# Side-chain replacements in a nanobody against a HIT domain protein

The target was a HIT domain-containing protein from a Chloroflexota bacterium.

Target sequence: MCAEGRPERVGRNERIFTGETLDAYLVREDVGQRGYTHAIWRGRHVADPTELSDDEAAAYFREVLRVGRALERHYRPAKLNLEMLGNTVPHLHTHLVPRYVDDESPGVPAAFMSARTKGPLLPADEFEHEVRTLRELLAR

Starting nanobody, numbered sequentially: QVQLVESGGGLVRTGGSLRLSCAASGSISGSTPRKWYRQAPGLQREWIATIYSGARPGYASSVEGRFTGSRENEETVYLYLNNLEPEDTAVYYCEVYSYRSGVIYWGQGTQVTVSS

All structures and outcomes came from computation, and none was measured at the bench.

## The CDR loops along the target surface

As a result of K35V/A55W/Y99M, predicted affinity decreased. In the starting nanobody, K35 formed a salt bridge with target E126, A55 lay against target Y75, and Y99 hydrogen-bonded to target D30 and the G32 backbone. The variant could not be placed reliably. Valine and methionine could not have supplied the same polar bonds, which may explain the decline. The starting design remained the template.

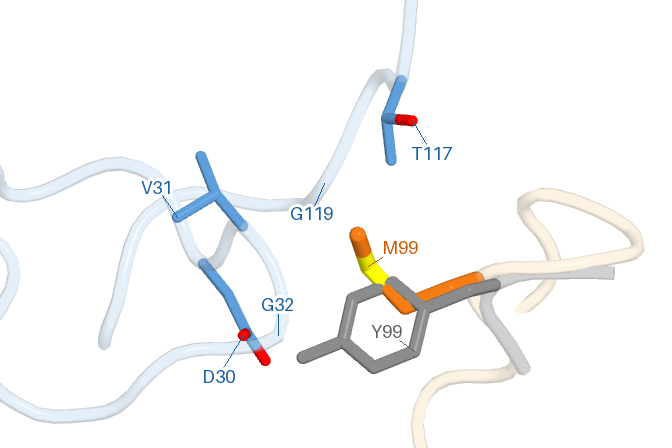
Y99M laid onto the earlier pose, with the old side chain gray, the new one orange, and target D30, V31, G32, T117 and G119 blue. Only one of the repeated predictions is pictured each time, with dashes for its possible hydrogen bonds; the text goes by what most predictions agree on, which may be fewer bonds.

The next step was S53R/A55G/R56P, all in CDR2, and the predicted verdict was a greatly improved binder. R53 packed against target D102 without serine's hydrogen bond, while G55 and P56 only grazed the target around R34, H74 and Y75. Elsewhere, the binder's G54 backbone gained a hydrogen bond to target R34, and binder T32 and K35 met target P120 and P123, respectively. Flexible glycine beside rigid proline may have reshaped the loop, though no single replacement could be credited. This variant became the template.

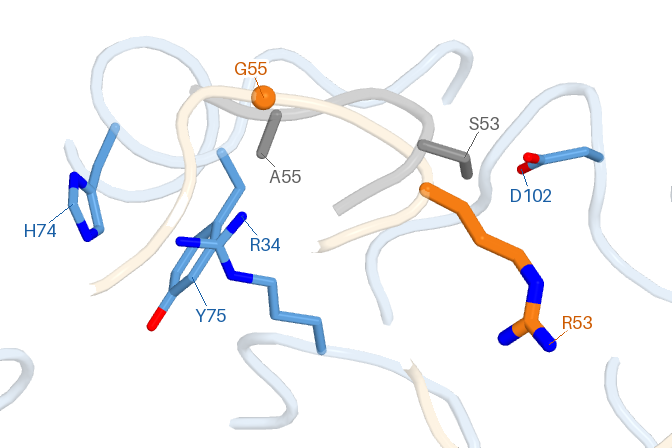
A55G and S53R with target R34, H74, Y75 and D102.

Predicted binding by S29V/G54D/Y97F trailed far behind that of the template, and no dependable pose emerged. Binder S29 had only brushed target E104, but Y97 had packed against target G119 and P120 and hydrogen-bonded to the K118 backbone. Phenylalanine lacked the hydroxyl for such a bond, and aspartate at 54 may have strained a turn that suited glycine.

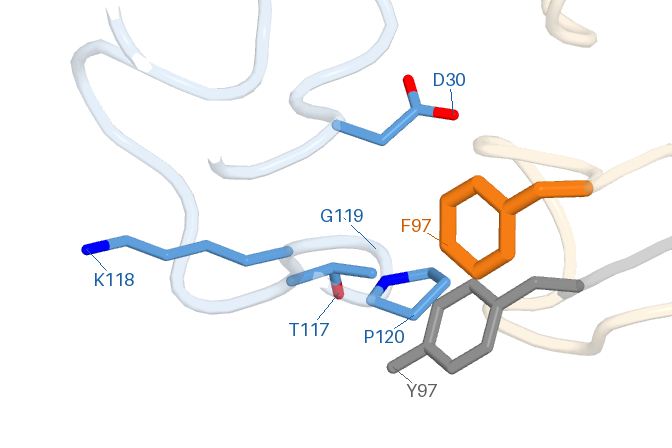
Y97F with target D30 and T117 through P120.

Given K35L/G54W, the model expected sharply diminished binding and left the nanobody's position uncertain. Leucine removed the charge that had paired with target E126. Tryptophan put the largest side chain where the binder's backbone had approached target R34 closely enough to bond. Either change could have been responsible.

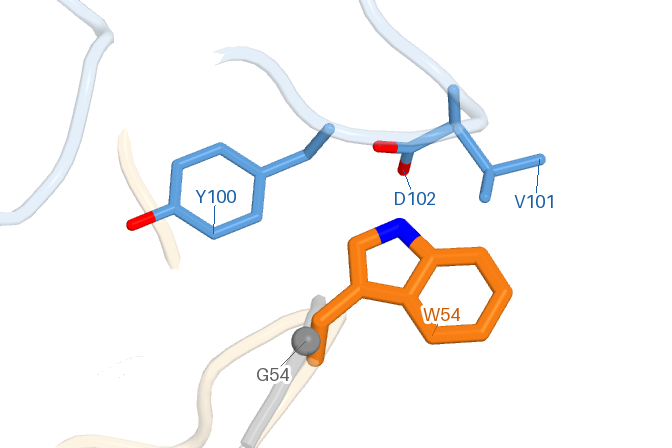
G54W with target Y100, V101 and D102.

Modelled binding with G30R/Y97D worsened greatly, with no trustworthy structure to inspect. Binder G30 had made only glancing contact with target E104. The likelier cost was at binder position 97, where a short, charged side chain would be a poor substitute for a ring lying on target G119 and P120.

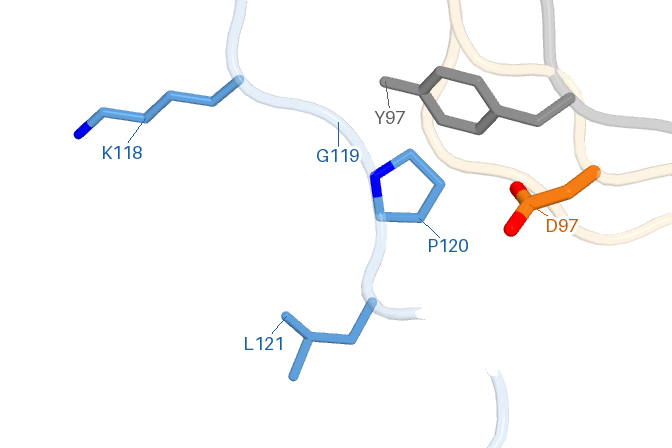
Y97D with target K118, G119, P120 and L121.

## Around target E126

As a result of K35Q/Y99V, computed affinity fell steeply, and the new contacts could not be established. Glutamine was polar but could not reproduce the salt bridge to target E126. Valine was probably too short to cover the surface under the template's Y99, which spanned target D30 to G32, T117 and G119.

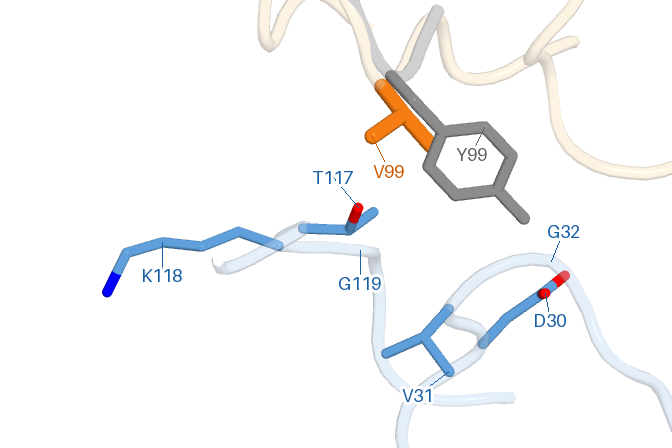
Y99V laid onto the earlier pose, with target D30 through G32 and T117 through G119.

For S29R/Y52H, the predicted verdict was a severely impaired binder. The template's Y52 had rested against target R34 and hydrogen-bonded to target E126. The shorter histidine might not have reached both, but without a settled pose, an effect of the arginine at the edge of the interface could not be excluded.

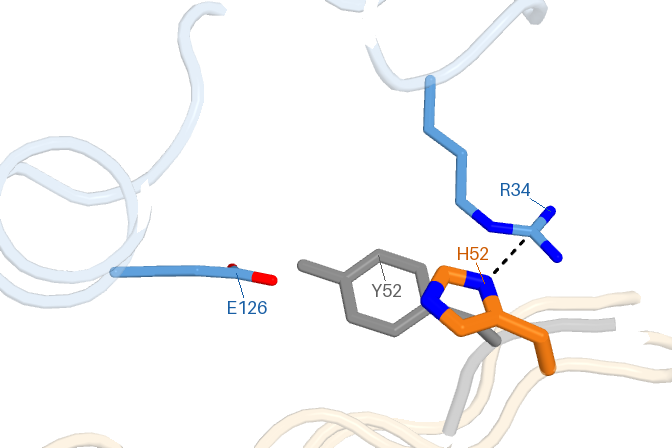
Y52H with target R34 and E126.

Computed binding by T50R/Y52W/Y97W fell well short of the template's. Binder T50 and Y52 had both hydrogen-bonded to target E126, and Y97 to the target K118 backbone. Arginine could in principle pair with glutamate, but no convincing arrangement was found. Enlarging three contacting side chains at once may have crowded the interface.

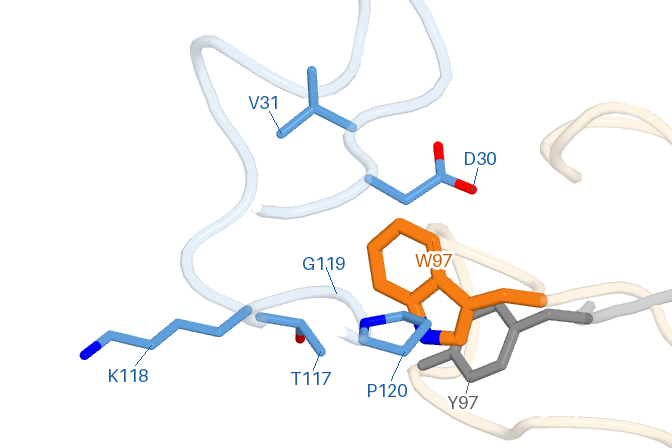
Y97W with target D30, V31 and T117 through P120.

## CDR3 and the target loop at G119

Given Y97M/Y99M, the model expected much weaker binding and offered no firm placement. Both binder tyrosines had covered glycine-containing target loops, where exposed backbone suits flat rings. Methionine was hydrophobic too, but its flexible chain probably matched that surface less well.

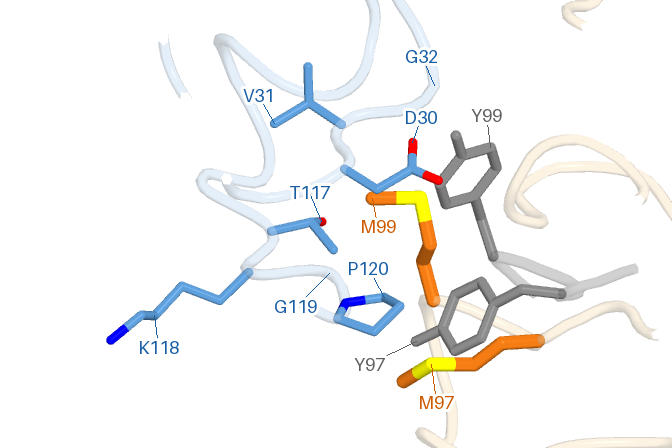
Y99M and Y97M with target D30 through G32 and T117 through P120.

Predicted binding with G55A/Y97R/G102A worsened markedly, and the complex was poorly defined. Arginine replaced the ring on target G119 and P120. The two binder glycines had made little or no contact, but added methyl groups could have restricted their loops, so the cause remained open.

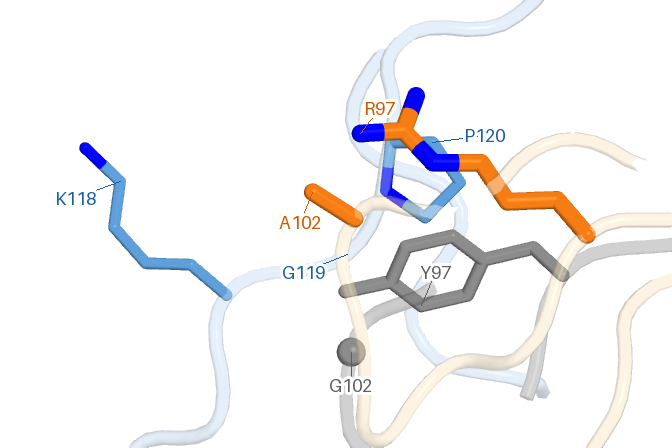
Y97R and G102A with target K118, G119 and P120.

As a result of K35R/Y97W/Y99W, expected affinity decreased greatly. R35 kept the salt bridge to target E126 and added one to target D30. Both tryptophans still packed against the target loops, but the tyrosines' hydrogen bonds disappeared, and binder T32 moved from target P120 to D30. Larger rings and an extra ion pair apparently did not make a better fit.

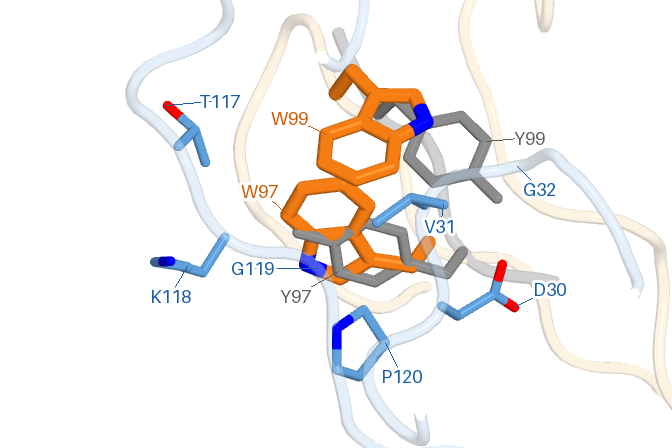
Y99W and Y97W with target D30 through G32 and T117 through P120.

## Around target D30 and R34

For P33G/Y99F, the predicted verdict was an equivalent binder, and the template was kept. Glycine gave up proline's faint contact with target D30, and binder T32 left target P120. F99 covered the same target residues as tyrosine without its hydrogen bonds, suggesting that the ring mattered more than the hydroxyl.

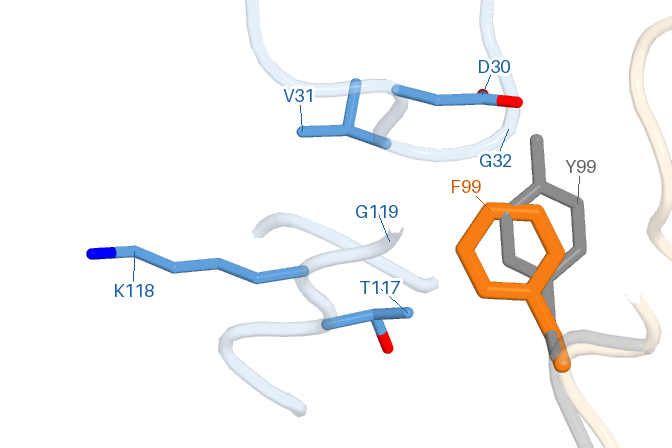
Y99F with target D30 through G32 and T117 through G119.

Modelled binding by Y52V/P56K trailed that of the template. V52 still touched target R34 but lost the hydrogen bond to target E126, while K56 merely skimmed target H74. The nanobody shifted, gaining some packing, including its Y37 on target P123, but losing the contacts that its T32, K35 and G54 had acquired in the second step. The tyrosine or the proline may have helped hold that orientation.

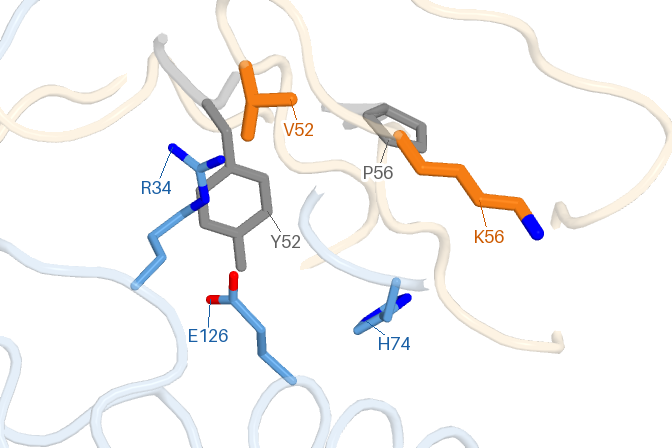
Y52V and P56K with target R34, H74 and E126.

Given P33E/Y99F, the model expected greatly improved binding. E33 packed against target R34 and formed a salt bridge with it, and binder T32 gained a hydrogen bond to target D30. There were apparent costs: F99 retained only target G32, binder Y52 lost its bond to target E126, and binder E33 and K35 sat near like charges on target D30 and R34, respectively. Because this variant differed from P33G/Y99F only at position 33, the advantage traced to the glutamate, probably through its new ion pair. Both replacements were carried into the new template.

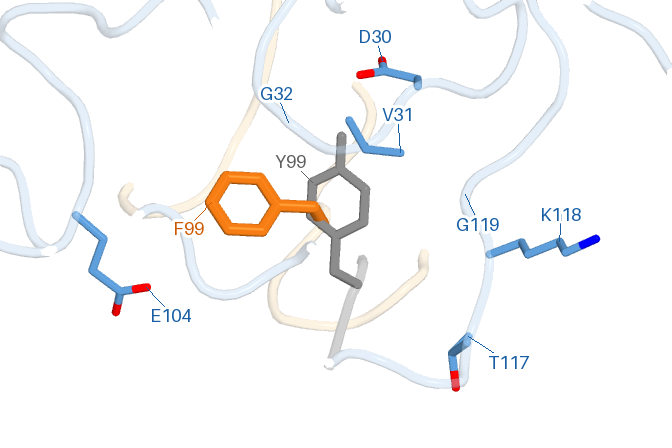
Y99F with target D30 through G32, E104 and T117 through G119.

## CDR2 near target Y75 and D102

Computed binding with T50V/R53Y/Y59M worsened sharply, and the variant had no clear docking position. In the new template, R53 formed salt bridges with target D102 and D103, packed against target Y100 and bonded to the target G32 backbone. Tyrosine offered that acidic patch no positive charge, and valine lacked the hydroxyl that T50 had presented to target E126. Binder Y59 had scarcely reached target H129 and seemed a less likely cause.

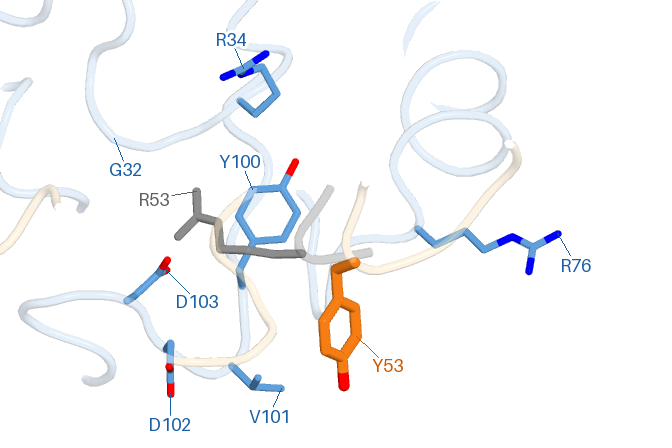
R53Y with target G32, R34, R76 and Y100 through D103.

As a result of G54D/I104T, predicted affinity dropped far below the template's, and the pose was unresolved. Binder G54 had lain lightly beside target H74, Y75 and R76, where a charged side chain might not have fitted. Threonine also offered less hydrophobic surface where binder I104 had met target P120. Neither replacement was retained.

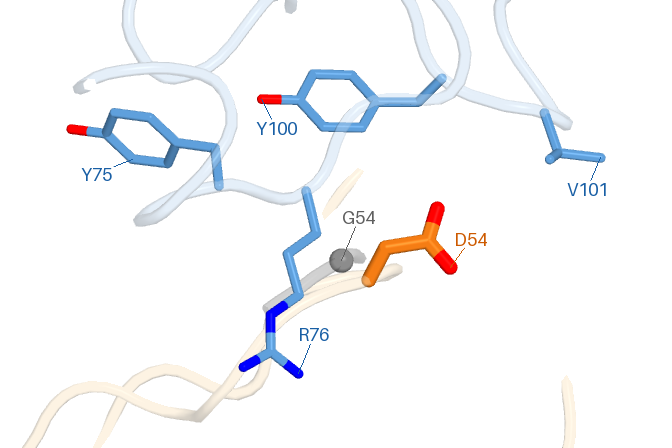
G54D with target Y75, R76, Y100 and V101.

## The whole interface

The best design carried P33E/S53R/A55G/R56P/Y99F and was predicted to bind far better than the starting nanobody, with a confidently modelled interface.

Final sequence: QVQLVESGGGLVRTGGSLRLSCAASGSISGSTERKWYRQAPGLQREWIATIYRGGPPGYASSVEGRFTGSRENEETVYLYLNNLEPEDTAVYYCEVYSFRSGVIYWGQGTQVTVSS

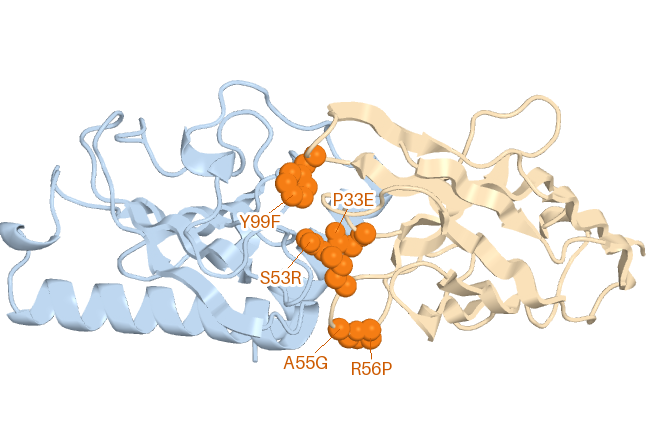
The final complex, with the target pale blue, the binder pale orange, and side chains that differ from the start as orange spheres.

The predictions favored a binder that matched the target's charges locally: glutamate at 33 for target R34, lysine at 35 and a threonine hydroxyl at 50 for target E126, and arginine at 53 for target D102 and D103. Binder R100 added a salt bridge to target E104, and framework Y37 and W47 packed around target P123, though these three were never varied.

In CDR2, the favored design kept Y52, which finally lay against target R34 and Y75 and bonded to target E130. It also had glycines at 54 and 55 followed by proline, with G55 bonding backbone to backbone with target Y75. In CDR3, the predictions favored tyrosine at 97 and isoleucine at 104 over target P120, and either phenylalanine or tyrosine at 99 beside target G32.

They argued against neutralizing binder position 35, adding a side chain at 54, replacing Y52 or Y97, and putting an aliphatic residue or tryptophan at 99. Each of those replacements was tried alongside others, so the warnings were firmer for the combinations than for any one position.